Shaping a Minibinder for a DUF6624 Protein

The target, a DUF6624 domain-containing protein from Saprospirales, is shown with this sequence: MAYYFRYIEGLVQSGDLHPERLALLTDRLLVFNDYKQVYGSQIVNGELHPIENPDSVDYRRLEIGLEPLSEYLERFDLE

The starting binder has 71 residues: MSLAIERFIAVVKGRSEKYLKVAEEARKKGLISPEQYEEFISMIKSGDYNPMALMKLFEPILDYLEKKKRQ

The predicted pose of the binder on its target:
């Protein structure tokens, strides 16, 4: 049951375009290619990777239903 | 949502030769299907990128590249 449920769940999600999933994958691609990130989701070696137009990041995060960046960053021990 | 899609497509288009080679590696390793690989070629040729198909393709591609970088 648990295996079958997780298998079915994976198939459903493989067809979905979730805003949060898209945002995170976008930032991953940007960071991998040494670009500034859009939503501030990526922490590299304990540091927040540079964000494009950081003064408006919370607006962009709100547009897709993400919490403010400062609240998200509380999850991490940034030095 | 359009900003995320716009930035994603822009990066892939700007580096399409690189990512086509990576996709071929991933296909050979069984990380993506032959159908996904052929669809990527079609998107590059037409210039019309399907966001859902591109995301499904790039999730395993980024997983692969990030794992490889840790080596």
């Amino acid at each position: 049951m648990a295996y079958y449920f997780r298998y079915i769940e994976g198939l459903v999600q493989s067809g979905d375009l979730h805003p949060e999933r898209l945002a995170l994958l976008t930032d991953r691609l940007l960071v991998f290619n040494d670009y500034k990130q859009v939503y501030g989701s990526q922490i590299v070696n304990g540091e927040l990777h540079p964000i494009e137009n950081p003064d408006s990041v919370d607006y962009r995060r709100l547009e897709i239903g993400l919490e403010p960046l400062s609240e998200y960053l509380e999850r991490f021990d940034l030095e | 949502m359009s900003l995320a899609i716009e930035r994603f497509i822009a990066v892939v288009k700007g580096r399409s030769e690189k990512y086509l080679k990576v996709a071929e590696e991933a296909r050979k390793k069984g990380l993506i299907s032959p159908e996904q690989y052929e669809e990527f070629i079609s998107m590059i040729k037409s210039g019309d990128y399907n966001p859902m198909a591109l995301m499904k393709l790039f999730e395993p591609i980024l997983d692969y590249l990030e794992k490889k970088k840790r080596q």

The site centers on a helical stretch of the target, where Leu22, Leu25, Leu29 and Phe32 offer nonpolar surface beside charged Arg21 and Arg28. Target loops add Tyr35, Val38, Tyr39 and Glu52. The binder docks with its first and third helices. All structures and binding effects here are computed estimates, untested by experiment.

Each step makes substitutions in the template, the best binder so far. Their contact partners are always target residues.

Does p.Pro51Val/p.Lys69Arg leave the target bound more firmly than the starting binder does? Yes, more firmly, by prediction. In helix 3, Val51 meets target Leu22, where proline had no steady contact. Lysine only grazed target Phe32, whereas Arg69 packs against it and hydrogen-bonds to its backbone. Either substitution may help, and both enter the template.

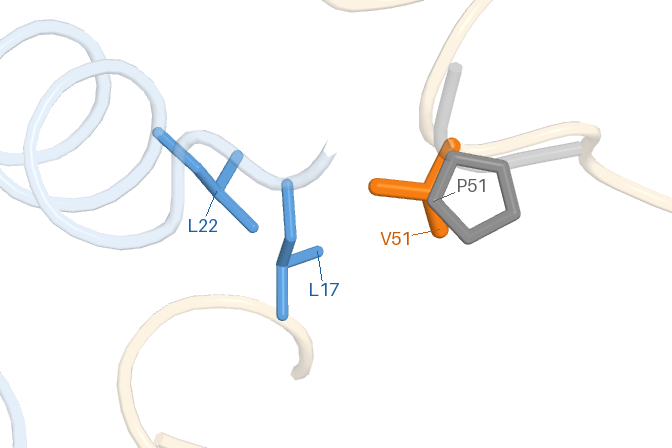
The p.Pro51Val substitution beside target Leu17 and Leu22, with the old side chain gray, the new orange and target residues blue. Here and below, any dashes link polar atoms that lie close in one sampled model; only those that persist from model to model count as bonds in the text.

Will the target be bound less tightly after p.Met55Val/p.Lys56Pro? No, more tightly, the model predicts. Compact Val55 keeps methionine's contacts with target Arg21 and Leu25 and trades Leu22 for Leu17. Pro56 merely brushes Arg21, while binder Glu59 now packs against it. A snugger local fit is plausible, and the template takes both substitutions.

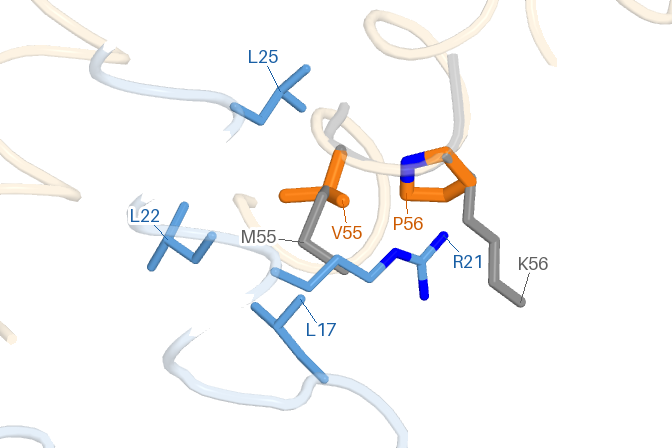
The p.Met55Val/p.Lys56Pro substitutions with target Leu17, Arg21, Leu22 and Leu25.

Assuming p.Arg7Tyr/p.Arg69Phe were built, would it beat the template? Probably not; it is predicted to fall far short. In helix 1, Tyr7 still touches target Leu30 and Val38 but lacks arginine's salt bridge to Glu52. Phe69 cannot donate the hydrogen bond to target Phe32. These polar losses probably matter, and the template stays.

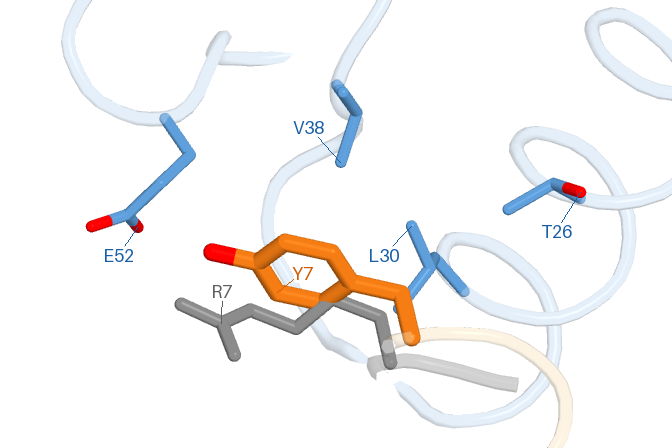
The p.Arg7Tyr substitution with target Leu30, Val38 and Glu52.

Does p.Leu3Phe/p.Ile5Leu/p.Lys18Gln/p.Arg69Lys leave binding unchanged? No, predicted binding goes down. Phe3 adds target Arg60 to its Val38 contact, but Leu5 loses Leu22 and Gln18 loses faint contacts with Phe32 and Asn33. Lys69 keeps the positive charge without the backbone hydrogen bond.

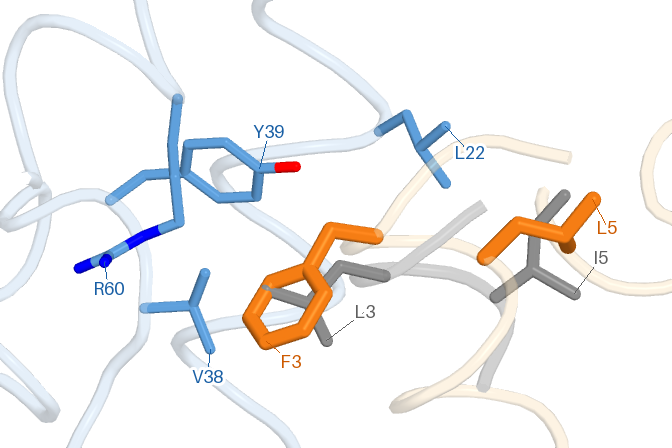
The p.Leu3Phe/p.Ile5Leu substitutions with target Leu22, Val38 and Arg60.

How should p.Ala4Met/p.Glu66Phe rank against the template? Far below it in predicted binding. Binder Ala4 nestles among target Leu22, Thr26 and Tyr39; methionine also reaches Pro19, Ala23 and Ile64, possibly crowding that space. Phe66 replaces the salt bridge to target Arg28 with packing.

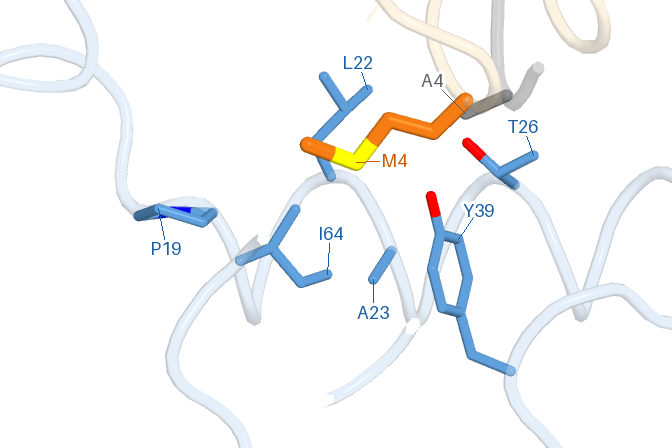
The p.Ala4Met substitution among target Pro19, Leu22, Thr26 and Tyr39.

What is p.Leu3Gln/p.Ala4Leu/p.Lys18Asn/p.Val55Met likely to do to binding? Diminish it greatly, by prediction. Polar Gln3 loses target Val38, and bulky Leu4 gains neighbors but loses Thr26. Asn18's new hydrogen bond to target Asn33 and Met55's added Leu22 contact evidently do not compensate.

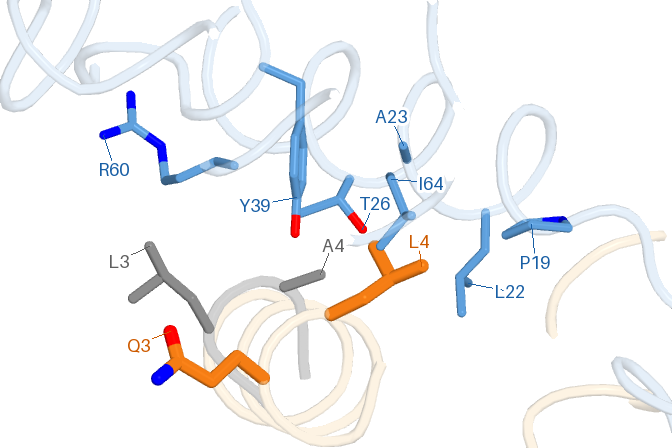
The p.Leu3Gln/p.Ala4Leu substitutions near target Leu22, Thr26 and Tyr39.

I'm curious: does p.Ile5Met/p.Phe58Ile/p.Leu62Tyr/p.Glu66Trp hold the target more firmly? No, far less firmly in the model, which finds no reliable docking. Template Leu62 sits among target Leu25, Arg28, Leu29 and Phe32, with binder Phe58 also on Leu29. Reshaping this core may be responsible, though the contacts with target Leu22 and Arg28 at positions 5 and 66 are also at stake.

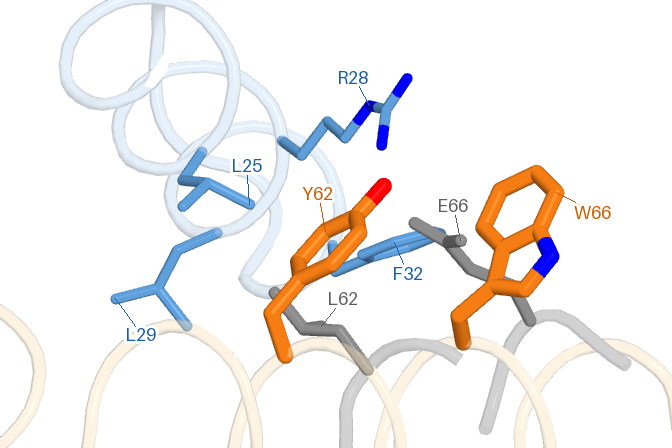
The p.Leu62Tyr/p.Glu66Trp substitutions with target Leu25, Arg28, Leu29 and Phe32.

Will binding be less tight after p.Leu62Glu/p.Leu65Glu? Yes, it is predicted to be much weaker, with no dependable arrangement of the complex. Both binder leucines cover target Phe32. Glutamates there would press charges against a largely nonpolar surface, probably at a high cost in shed water.

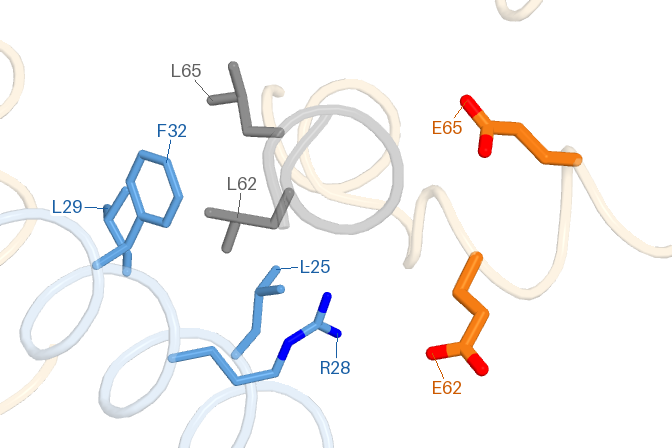
The p.Leu62Glu/p.Leu65Glu variant laid onto the template's pose, beside target Leu25, Arg28, Leu29 and Phe32.

If built, would p.Glu66Pro/p.Arg69Trp outdo the template? Probably not; predicted binding is far poorer. Neither new residue holds a steady contact, so the former bonds to target Arg28 and Phe32 disappear. Proline, lacking a backbone amide hydrogen, may also distort helix 3.

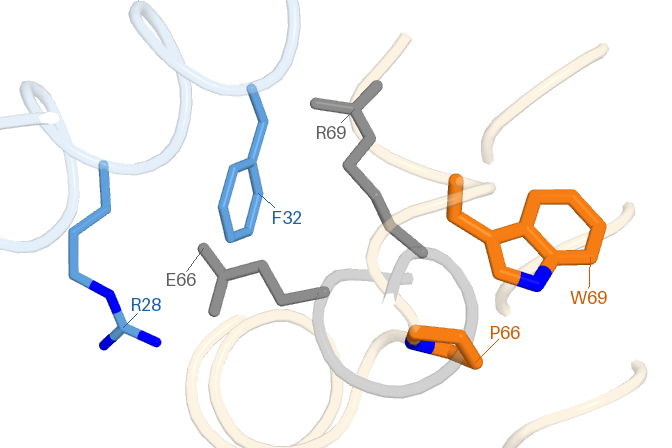
The p.Glu66Pro/p.Arg69Trp substitutions near target Arg28 and Phe32.

Is binding unchanged by p.Val51Gly/p.Glu66Lys? No, it goes down in the model. Gly51 gives up light contacts with target Leu17 and Leu22. Lys66 loses both the Arg28 salt bridge and the Phe32 contact, plausibly because its positive charge is repelled by that target arginine.

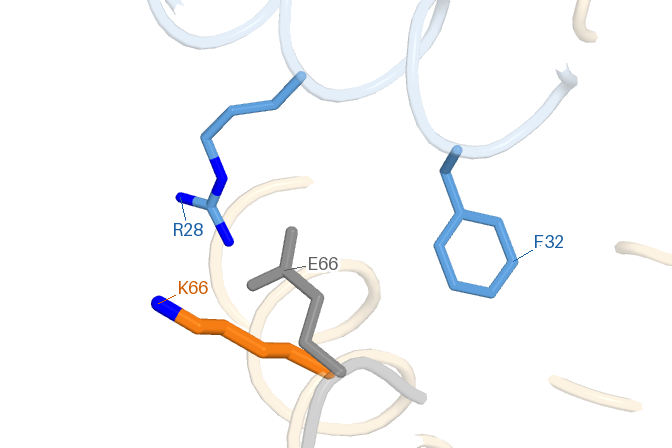
The p.Glu66Lys substitution near target Arg28 and Phe32.

Where should p.Ala4Ser/p.Glu59Asp rank? Far below the template in predicted binding. Ser4 hydrogen-bonds to target Tyr39 but loses Thr26. Shorter Asp59 forms salt bridges with target Arg21 and Arg28, yet gives up glutamate's packing on Arg21 and Leu25. The new polar bonds apparently cannot replace close fit.

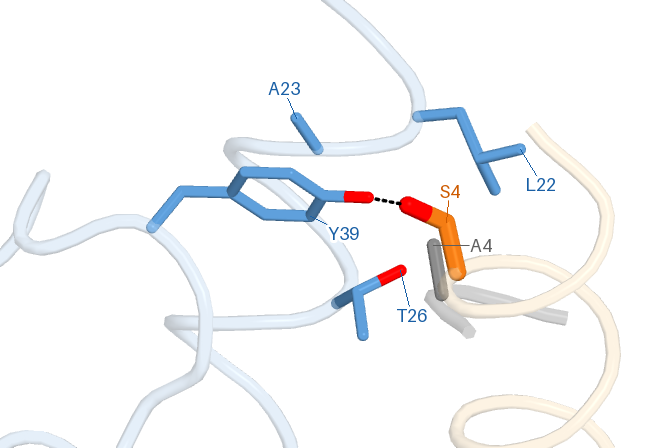
The p.Ala4Ser substitution with target Leu22, Thr26 and Tyr39.

What is the likely effect of p.Ala4Thr/p.Glu66Trp? A large predicted drop in binding. Thr4 retains alanine's contacts and hydrogen-bonds to target Tyr39. Trp66 spreads over target Val31, Phe32 and Val44 without the Arg28 salt bridge, and binder Leu62 loses Phe32. Added surface may be displacing useful contacts.

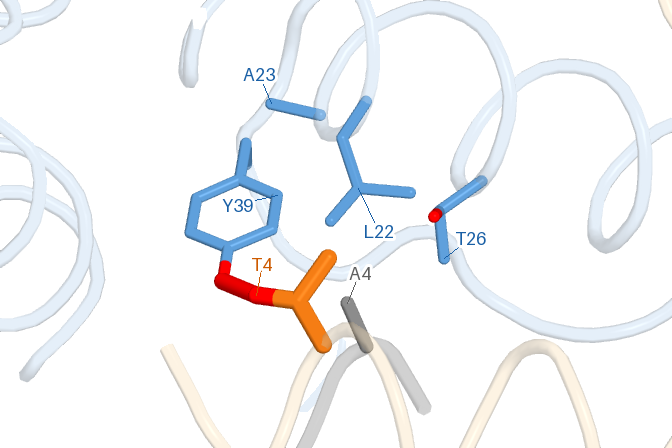
The p.Ala4Thr substitution with target Leu22, Thr26 and Tyr39.

Does p.Val51Leu/p.Leu62Tyr give a firmer hold than the template? No, a far weaker one is predicted, without a trustworthy docking. Binder Val51 only skims target Leu17 and Leu22, whereas Leu62 lies at the heart of the interface. That makes the large, hydroxyl-bearing tyrosine the likelier culprit, though it is not tested alone.

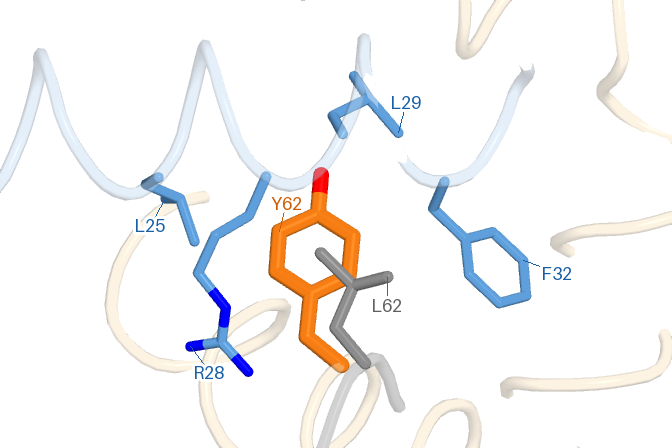
The p.Leu62Tyr substitution among target Leu25, Arg28, Leu29 and Phe32.

Will p.Leu3Glu/p.Val55Met/p.Pro56Lys/p.Arg69Lys loosen binding? Yes, greatly, according to the model. Charged Glu3 hardly touches target Val38, Met55 adds Leu22, and Lys56 has no steady partner. Lys69 again lacks the backbone hydrogen bond, and binder Arg7 loses its salt bridge to target Glu52.

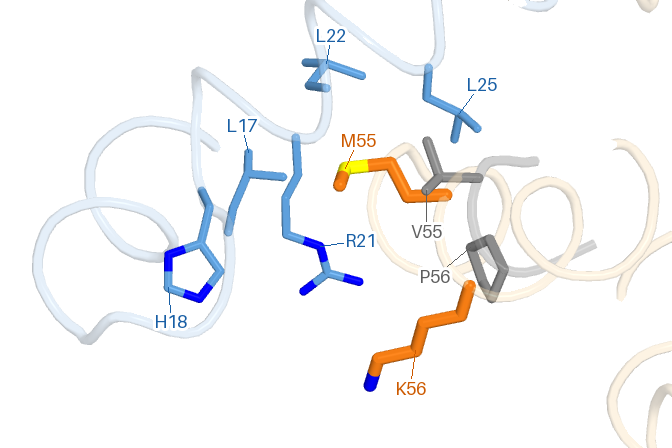
The p.Val55Met/p.Pro56Lys substitutions with target Leu17, Arg21, Leu22 and Leu25.

Assuming p.Phe8Ile/p.Arg69Thr were made, would it beat the template? Probably not; it is expected to bind far worse. Ile8 touches target Leu25, Thr26 and Leu29 as phenylalanine does, but may fill the space less fully. Short Thr69 keeps contact with target Phe32 and loses the hydrogen bond.

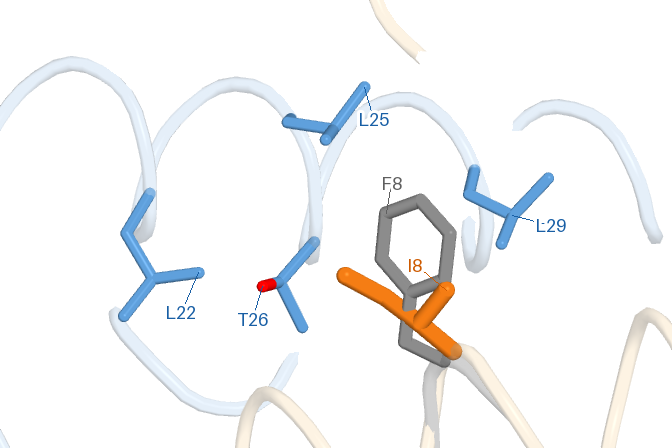
The p.Phe8Ile substitution with target Leu25, Thr26 and Leu29.

Does p.Met1Glu/p.Arg7Ser/p.Val51Ile/p.Glu66Tyr leave binding as it is? No, predicted binding falls. Glu1 loses target Pro19 and Leu22, while Ile51 packs against Leu22. Tyr66 hydrogen-bonds to the target backbone at Arg28 and Phe32. However, Ser7 and Tyr66 each remove a salt bridge, which may outweigh those gains.

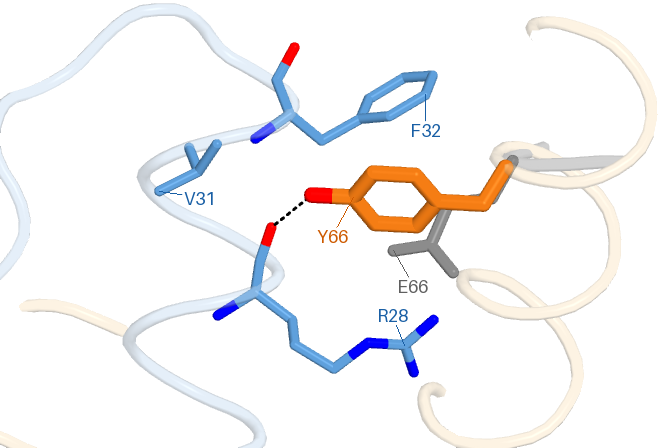
The p.Glu66Tyr substitution with target Arg28 and Phe32.

How should p.Met1Phe/p.Val55Thr/p.Glu59Met/p.Arg69Gln be ranked? Far below the template in computed binding. Phe1 leaves target Leu22 and gains Ile8, Val12 and Ile64. Thr55 keeps only target Leu25, neutral Met59 forfeits the Arg21 salt bridge, and Gln69 just grazes Phe32. Helix 3 thus seems to lose its grip in several places.

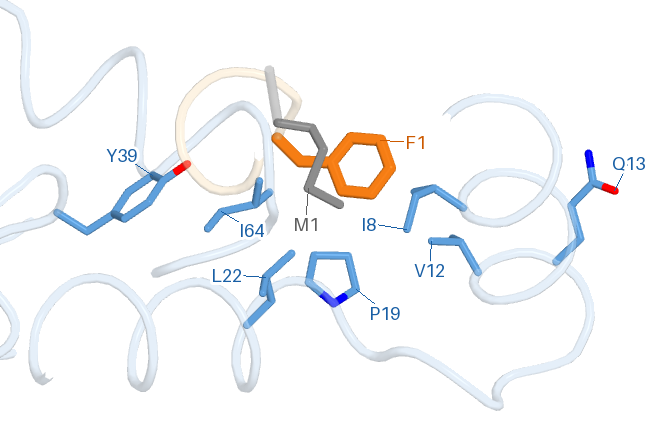
The p.Met1Phe substitution with target Ile8, Val12, Pro19 and Ile64.

What is p.Ile5Ser/p.Arg15Lys/p.Met52Ala/p.Ala53Pro likely to do to binding? Enhance it, by prediction. Ser5 only brushes target Leu22, where isoleucine packed. Lys15 still rests on target Asn33 and Tyr35 but drops arginine's hydrogen bonds. Ala52 loses target Asp16 and Leu17, and position 53 has no steady contact before or after. The contacts do not explain the gain, but all four substitutions enter the template.

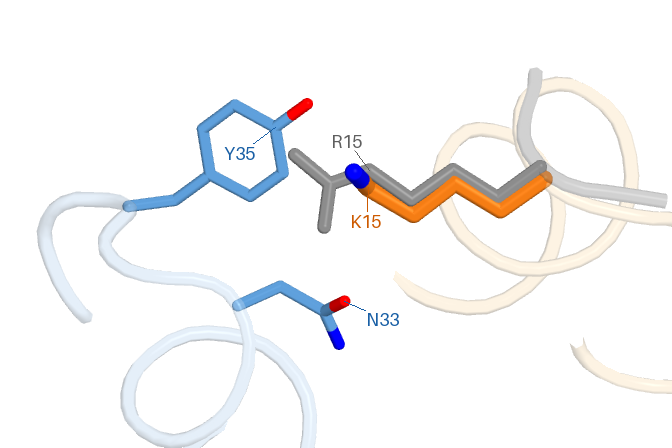
The p.Arg15Lys substitution with target Asn33 and Tyr35.

That template is the best design overall, with a confidently modeled interface and far better predicted binding than the start. Its sequence is: MSLASERFIAVVKGKSEKYLKVAEEARKKGLISPEQYEEFISMIKSGDYNVAPLVPLFEPILDYLEKKRRQ

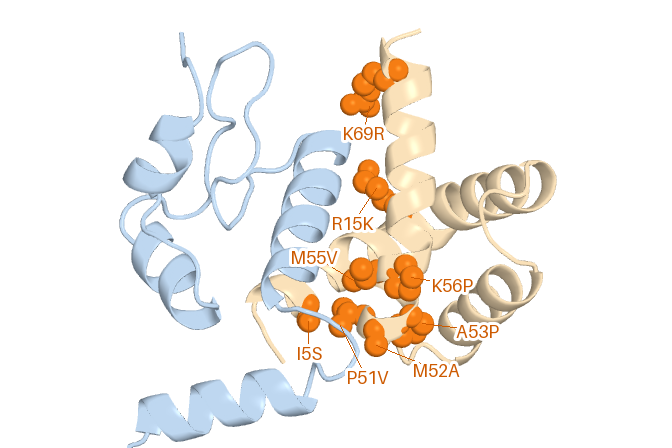
The final complex, with the target pale blue, the binder pale orange and side chains that differ from the start as orange spheres.

What does this target want? Because substitutions come in groups, each preference is an inference. The predictions favor a closely fitted nonpolar core: binder Phe8, Val55, Phe58, Leu62 and Leu65 covering target Leu25, Leu29 and Phe32, with Val51 on Leu22. They favor tiny Ala4 against target Leu22, Thr26 and Tyr39, and nonpolar Leu3 on Val38.

Around that core, they favor complementary charges: binder Glu59 for target Arg21, Asp63 and Glu66 for target Arg28, and Arg7 for target Glu52. At binder position 69, arginine is the only residue tried that hydrogen-bonds to the backbone of target Phe32.

The predictions argue against larger or polar residues at binder position 4, tyrosine or glutamate at 62, and trading salt bridges for aromatic bulk. Touching more of the target does not by itself improve predicted binding.